Researcher: The target is a DUF721 domain-containing protein from Spirochaetia: MKDKKPRLCKEGEPLEGRKVLDFVLRSLDIRTDNPKAAIGFEWQKIIGNRLYPHVKIVEIKGTTLVLRADHPSWAQIALMQQKKILALITKKYPSLGIKSIQMLSS

The starting design is a nanobody: QVQLVESGGGLVQAGGSLRLSCAASGSISNILLEGWYRQAPGKQRELVAAISRRGNIAYADSVKGRFTLSRDNAKNTVYLQMNSLKPEDTAVYYCNVRAFGQYWGQGTQVTVSS

Predicted structure:
């Protein structure tokens, strides 16, 4: 059967499961190989499981990746890893031209 | 922080119609998907309808032919026209925008009486 009903949310995932997301993207013919889309979908791998629920990408403004943390302490933890995060992004998505992070909180 | 605001829910008799609206309180960069989910008591949240930036639309099988999703780009608003409503459509309806991450509304109650 081509179109399997997805679980909207599975245990351990707060809003939407990976399988549900994949199903919706395929159903809507949404390409995820575009670097701007790909960085969003791969964000959990880049930022790490601990920070992922608390730090999200807001936008890419020129060469600056704009992030938002839901609490100042999570912002600080993310900034402590800034060099590691930028190195991963530059290696995997060089065409985005990201050179710096701007951190917003709350 | 950007918030999604739903409106248009309420109580309606079976066979009736409702139109839900969703507007964002600010701009969201890099939108990939906009749409509606619903959650009935004791059930998991399920997709109702979603539209891509290219205009492709997906509907849950249970609402195909009865619900129509549309977007007004000038008002930056997404609408869900719900016709031929059934008691099984009773749920809280949530607006959703997927960009770099997800944005959710607080939900609007739709109740369909038999």
């Amino acid at each position: 059967m081509k179109d399997k009903k997805p679980r909207l949310c599975k245990e351990g995932e707060p809003l939407e499961g990976r399988k549900v997301l994949d199903f919706v993207l395929r159903s809507l013919d949404i390409r995820t190989d575009n670097p701007k889309a790909a960085i969003g979908f791969e964000w959990q791998k880049i930022i790490g499981n601990r920070l992922y629920p608390h730090v999200k990408i807001v936008e890419i403004k020129g060469t600056t990746l704009v992030l938002r943390a839901d609490h100042p302490s999570w912002a600080q933890i993310a900034l402590m890893q800034q060099k590691k995060i930028l190195a991963l992004i530059t290696k995997k998505y060089p065409s985005l031209g990201i050179k710096s992070i701007q951190m917003l909180s709350s | 922080q950007v918030q999604l605001v739903e409106s248009g829910g309420g109580l309606v008799q079976a066979g009736g119609s409702l139109r839900l609206s969703c507007a964002a309180s600010g701009s969201i960069s890099n939108i990939l998907l906009e749409g509606w989910y619903r959650q009935a008591p004791g059930k998991q949240r399920e997709l109702v309808a979603a539209i891509s930036r290219r205009g492709n639309i997906a509907y849950a099988d249970s609402v195909k032919g009865r619900f129509t999703l549309s977007r007004d780009n000038a008002k930056n608003t997404v609408y869900l026209q719900m016709n031929s409503l059934k008691p099984e459509d009773t749920a809280v309806y949530y607006c959703n925008v997927r960009a770099f991450g997800q944005y959710w509304g607080q939900g609007t109650q739709v109740t369909v009486s038999s």

How does it sit on the target?

Modeller: The structures and binding outcomes are all computed, and none has been checked by experiment. Numbering runs sequentially along each chain, without an antibody scheme.

Binder L33 in CDR1, L47 in the framework, and S52 and A58 in CDR2 cover a hydrophobic patch made of target V24 and L28 on a helix and I30 just beyond it. Binder L32 rests on target A37 and F41, and binder S29 meets target E59. In CDR3, R98 lies against target L21 and F41, while F100 sits between the target's helical K36 and I39 and its strand from I57 to I60.

Researcher: Is R98F a gain or a loss for binding?

Modeller: A predicted loss. Arginine lies along target L21 and F41, which might seem good partners for phenylalanine, yet the variant cannot be placed with confidence. The site may need arginine's flexibility or its charge. R98 stays.

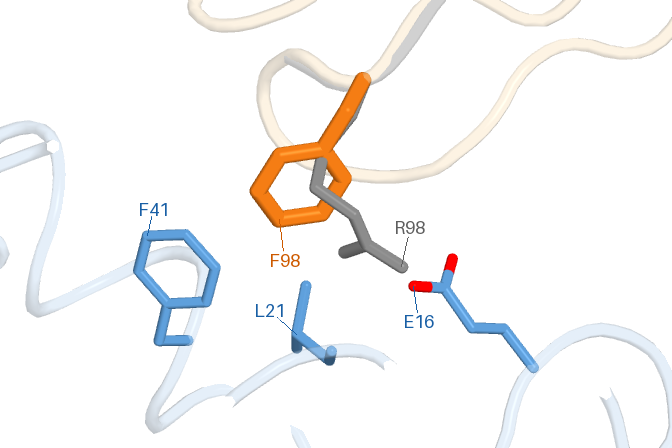
R98F laid onto the earlier pose near target E16, L21 and F41, with the old side chain gray, the new one orange and target residues blue. Here and below, any dashes link polar atoms that lie close in one sampled model; only those that persist from model to model count as bonds in the text.

Researcher: Will the target be bound less tightly after F100H?

Modeller: Yes, far less tightly, by prediction. Phenylalanine fills the space between the target's helix and strand, touching I39, I57 and I60 among others. With histidine, no reliable pose emerges. A smaller, more polar ring probably suits these hydrophobic neighbours poorly, and the edit is dropped.

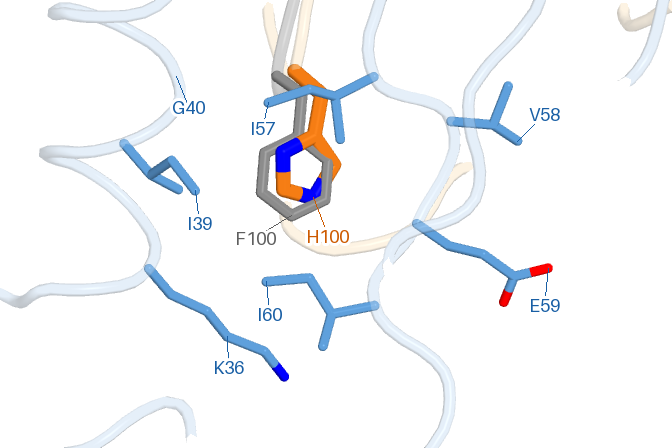
F100H laid onto the earlier pose, among target K36, I39 and I57 to I60.

Researcher: Does R98D favour or disfavour binding?

Modeller: It strongly disfavours predicted binding. Arginine's contacts with target L21 and F41 give way to an uncertain pose. Aspartate is short and negative, so it plausibly loses the nonpolar packing while also reversing the charge, which could explain why it fares worse than phenylalanine. The starting sequence remains the working design.

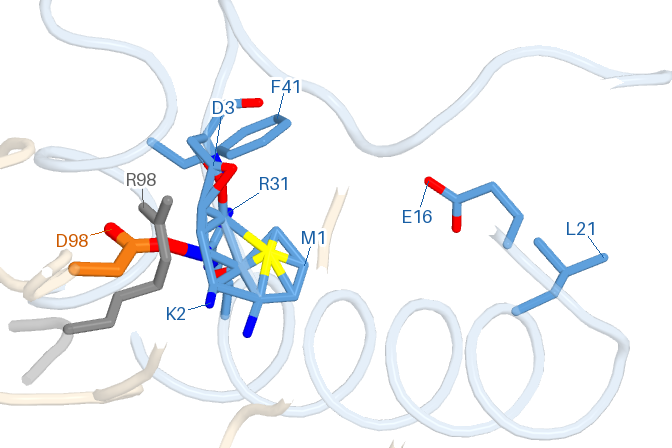
R98D, with target residues including E16, L21, R31 and F41.

Researcher: Is the binder improved by L33F?

Modeller: It appears so in the prediction. Leucine touches target V24, L28 and I30; phenylalanine keeps those and also reaches L21 and L25. The larger ring seems to cover more of the helix's hydrophobic face, shielding it from water. L33F enters the working design.

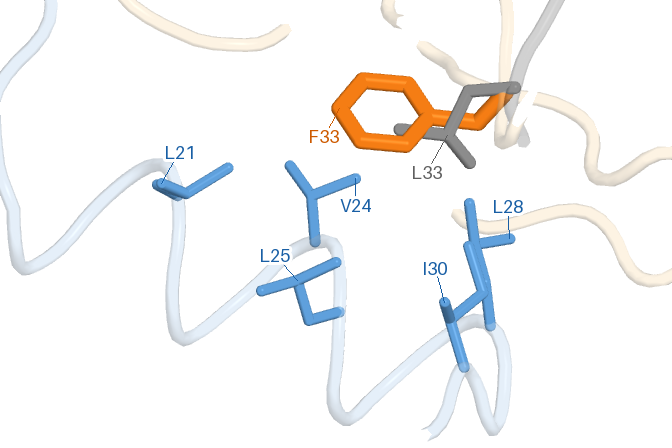
L33F beside target L21, V24, L25, L28 and I30.

Researcher: True or false: the Y59S variant binds less tightly than the working design.

Modeller: False; modelled binding is roughly equal. Neither tyrosine nor serine at this CDR2 position makes a lasting contact with the target, so removing the ring presumably costs the interface little. Y59 stays.

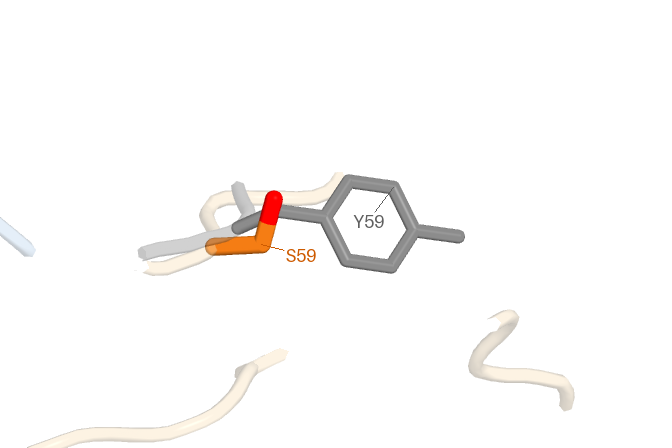
Y59S, with no target residue close enough to draw.

Researcher: With F33 in place, would F100H be preferred over the working design?

Modeller: No, the working design is predicted to bind far better. Once more, phenylalanine's seat between the target's helix and strand is exchanged for a complex that cannot be modelled confidently. Better packing at binder position 33 apparently cannot make up for it.

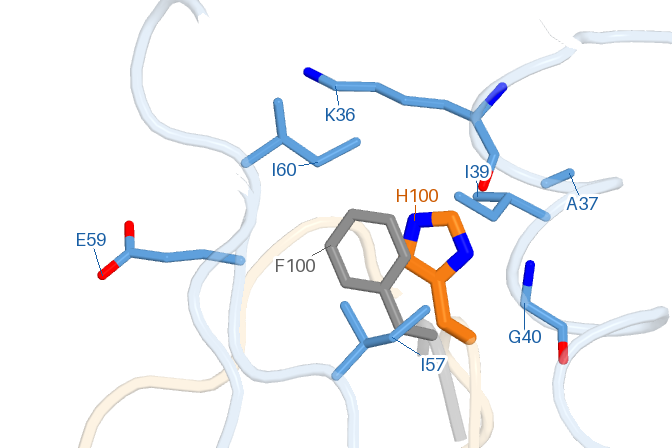
F100H overlaid on the earlier pose, with target K36, A37, I39, I57, E59 and I60.

Researcher: Do you read S29W as a gain or a loss?

Modeller: A loss, as modelled. Tryptophan in this CDR1 position touches only target E59, just as serine does. Binder L32 picks up contact with target A37 again, but the big ring itself finds no hydrophobic partner and may be left awkwardly exposed. S29 stays.

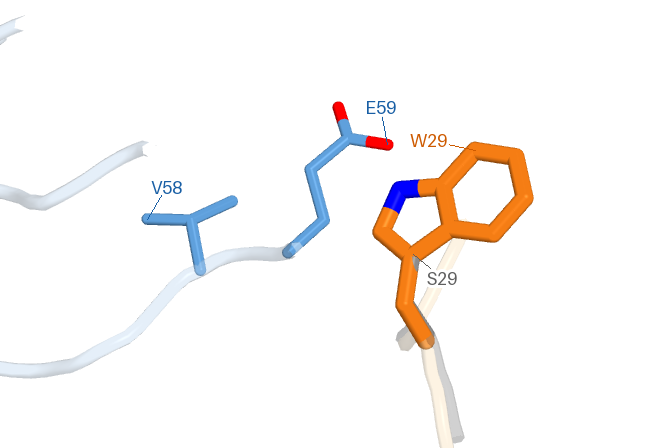
S29W near target V58 and E59.

Researcher: Will the target be held less tightly after S52L?

Modeller: Yes, the computed binding is much weaker. Serine sits against target L28 and I30 in the working design, whereas the leucine variant has no dependable placement. Although the neighbours are hydrophobic, there is probably too little room for a larger side chain. S52 stays.

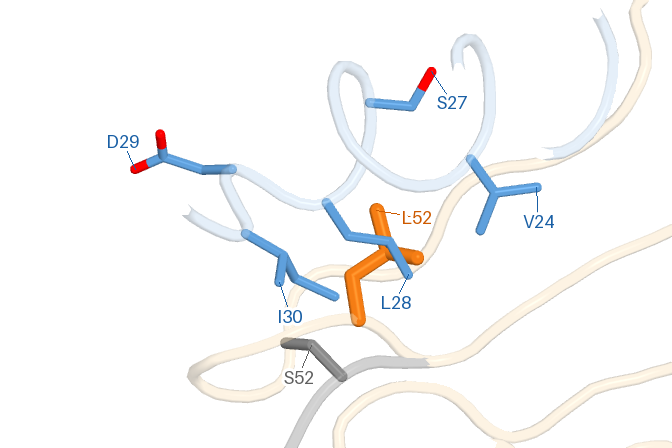
S52L laid onto the earlier pose, beside target V24 and S27 to I30.

Researcher: Comment on whether G101Q favours or disfavours binding.

Modeller: It favours binding in the model. Glycine at this CDR3 position has no consistent partner. Glutamine lies against target K56 and forms a hydrogen bond to the backbone of target I57, which may fasten the loop to the strand. Elsewhere, binder L32 gains contact with target A37, and binder F100 loses target V58. G101Q joins L33F in the working design.

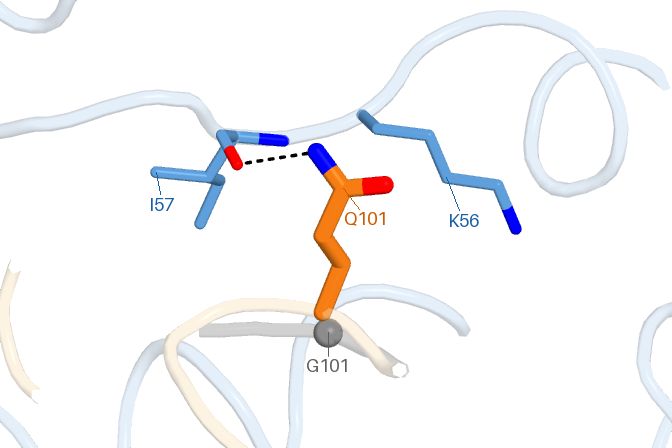
G101Q beside target K56 and I57.

Researcher: Is the binder improved by Q101H?

Modeller: It appears not; predicted binding worsens. Histidine keeps the contact with target K56 and the hydrogen bond to the I57 backbone, and adds packing against target W43 and I57. These contacts do not explain the decline, but they show that touching more residues need not help. Q101 stays.

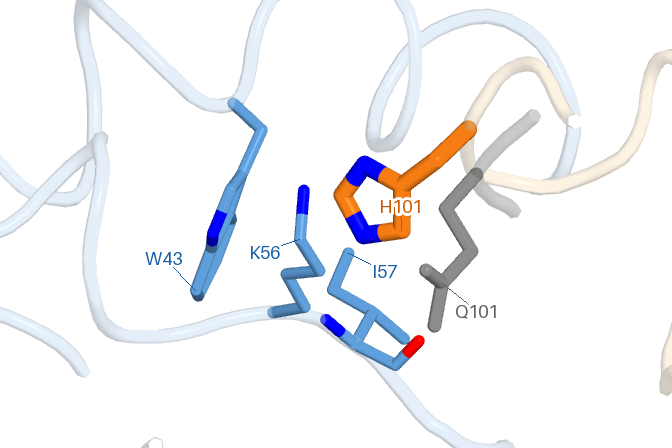
Q101H with target W43, K56 and I57.

Researcher: True or false: A58V weakens binding relative to the working design.

Modeller: False; the variant is expected to bind more tightly. Alanine reaches only target L28, while valine also meets F23 and S27 on that helix. Its extra methyl groups seem to fill spare room at the edge of the hydrophobic patch. A58V is carried forward with L33F and G101Q.

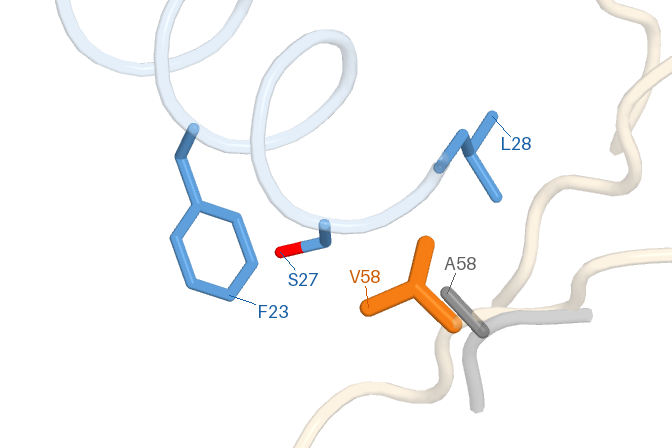
A58V against target F23, S27 and L28.

Researcher: Would the F100Y variant be preferred for engaging the target?

Modeller: No; neither is predicted to bind better. Tyrosine touches target K36, I39, I57, E59 and I60, exactly as phenylalanine does. Set beside histidine, this suggests that the six-membered ring is what matters, and that an added hydroxyl is tolerated without benefit. F100 stays.

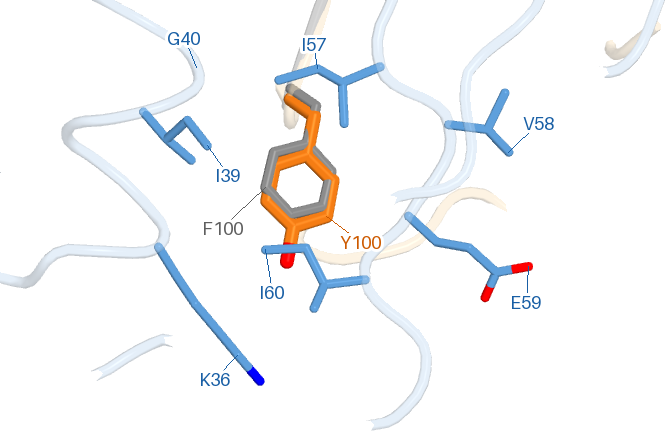
F100Y among target K36, I39 and I57 to I60.

Researcher: Is L32F a gain or a loss?

Modeller: Seemingly a loss, going by the prediction. Phenylalanine retains leucine's contacts with target A37 and F41 and adds I30. However, binder S29 loses target E59, and binder F100 loses target I39. The extra bulk may nudge other parts of the interface out of place. L32 stays.

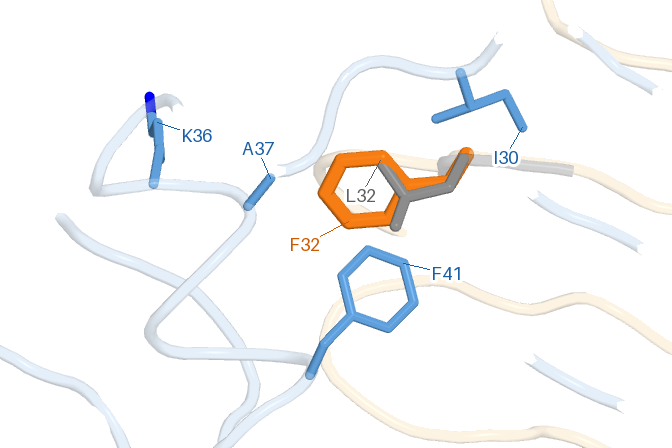
L32F near target I30, K36, A37 and F41.

Researcher: Will the target be bound less tightly after R54D?

Modeller: No, about equally tightly in the model. This CDR2 arginine forms a salt bridge with target D29, and aspartate has no regular contact at all. The bridge may be worth little, as is common for charge pairs that water can reach. The working design keeps R54.

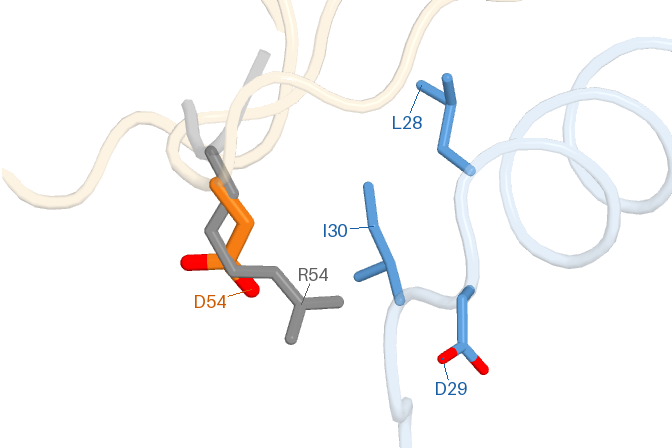
R54D near target L28, D29 and I30.

Researcher: Does F100P favour or disfavour binding?

Modeller: It heavily disfavours computed binding. Proline gives up phenylalanine's contacts with the target strand and with K36 and I39, touching A37, G40 and F41 instead. The binder shifts: its L32 meets target I30, its Y37 meets target E16 and its Q101 meets target G40, while its S29 leaves target E59. Losing the aromatic ring and constraining the loop's backbone could both contribute. The edit is dropped.

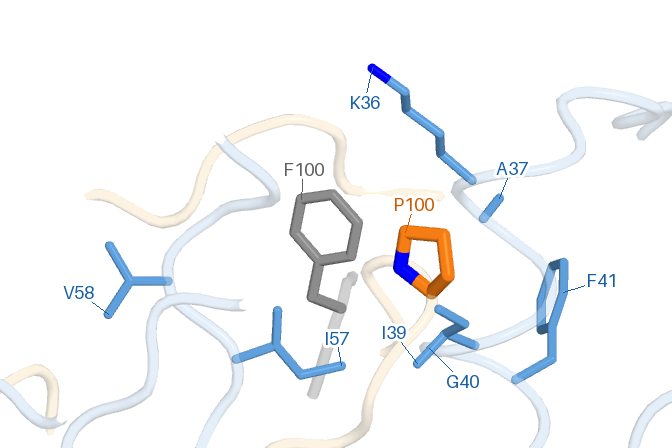
F100P with target K36, A37, I39, G40, F41, I57 and V58.

Researcher: Does I51L improve the binder?

Modeller: It appears not; predicted binding hardly changes. Both isoleucine and leucine merely graze target L28, so exchanging similar side chains at this CDR2 position probably leaves the interface much as it is. I51 stays.

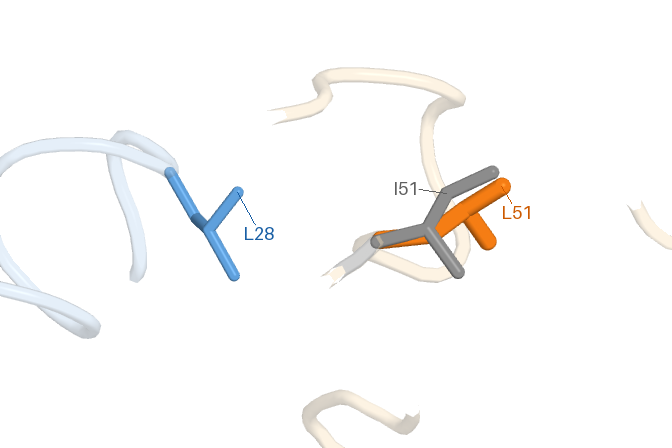
I51L near target L28.

Researcher: True or false: a step to I28T leaves the target less tightly bound.

Modeller: True, and by a wide predicted margin. Neither residue at this CDR1 position keeps in contact with the target, yet the pose moves, binder S29 loses target E59, and binder R98 loses target L21. Direct contacts cannot account for that. Isoleucine may support the loop from within, in a way the smaller, polar threonine cannot. I28 stays.

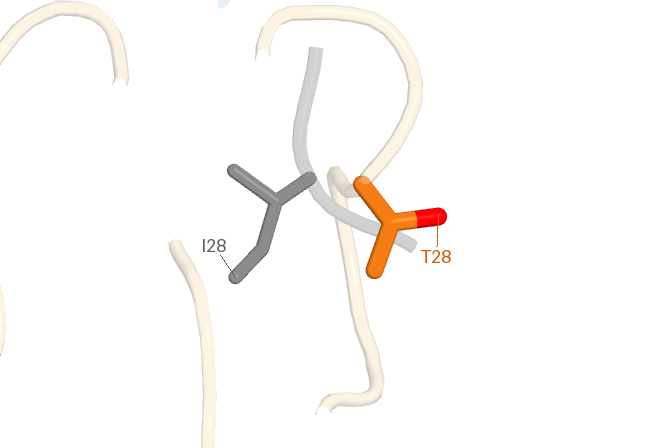
I28T, with no target residue near enough to draw.

Researcher: Which design comes out best overall?

Modeller: The one carrying L33F, A58V and G101Q: QVQLVESGGGLVQAGGSLRLSCAASGSISNILFEGWYRQAPGKQRELVAAISRRGNIVYADSVKGRFTLSRDNAKNTVYLQMNSLKPEDTAVYYCNVRAFQQYWGQGTQVTVSS

It is predicted to bind far better than the start, with a confidently modelled interface. In that complex, binder R98 also forms a salt bridge with target E13, binder N56 makes a hydrogen bond to the backbone of target L28, and binder N30 touches target K36.

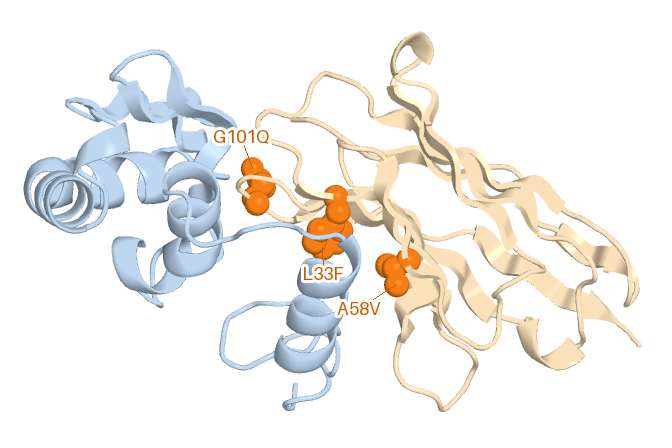
The whole final complex, with the target pale blue, the binder pale orange and the side chains that differ from the start as orange spheres.

Researcher: What does this target want from a binder?

Modeller: The predictions favour closely fitted hydrophobic cover of the target from L21 to I30, with phenylalanine at binder position 33, valine at 58 and a small serine kept at 52. Along the target strand, they favour phenylalanine or tyrosine at binder position 100, beside a glutamine at 101 that hydrogen-bonds to the target backbone. Around target F41, they favour keeping binder L32 and the long, positive R98. Binder I28 seems to matter indirectly, while binder positions 51, 54 and 59 tolerate the edits tried.

They weigh against added bulk at binder positions 29, 32 and 52, histidine at 100 or 101, proline at 100, phenylalanine or aspartate at 98, and threonine at 28. A larger side chain appears to help only where it has both room and a suitable partner.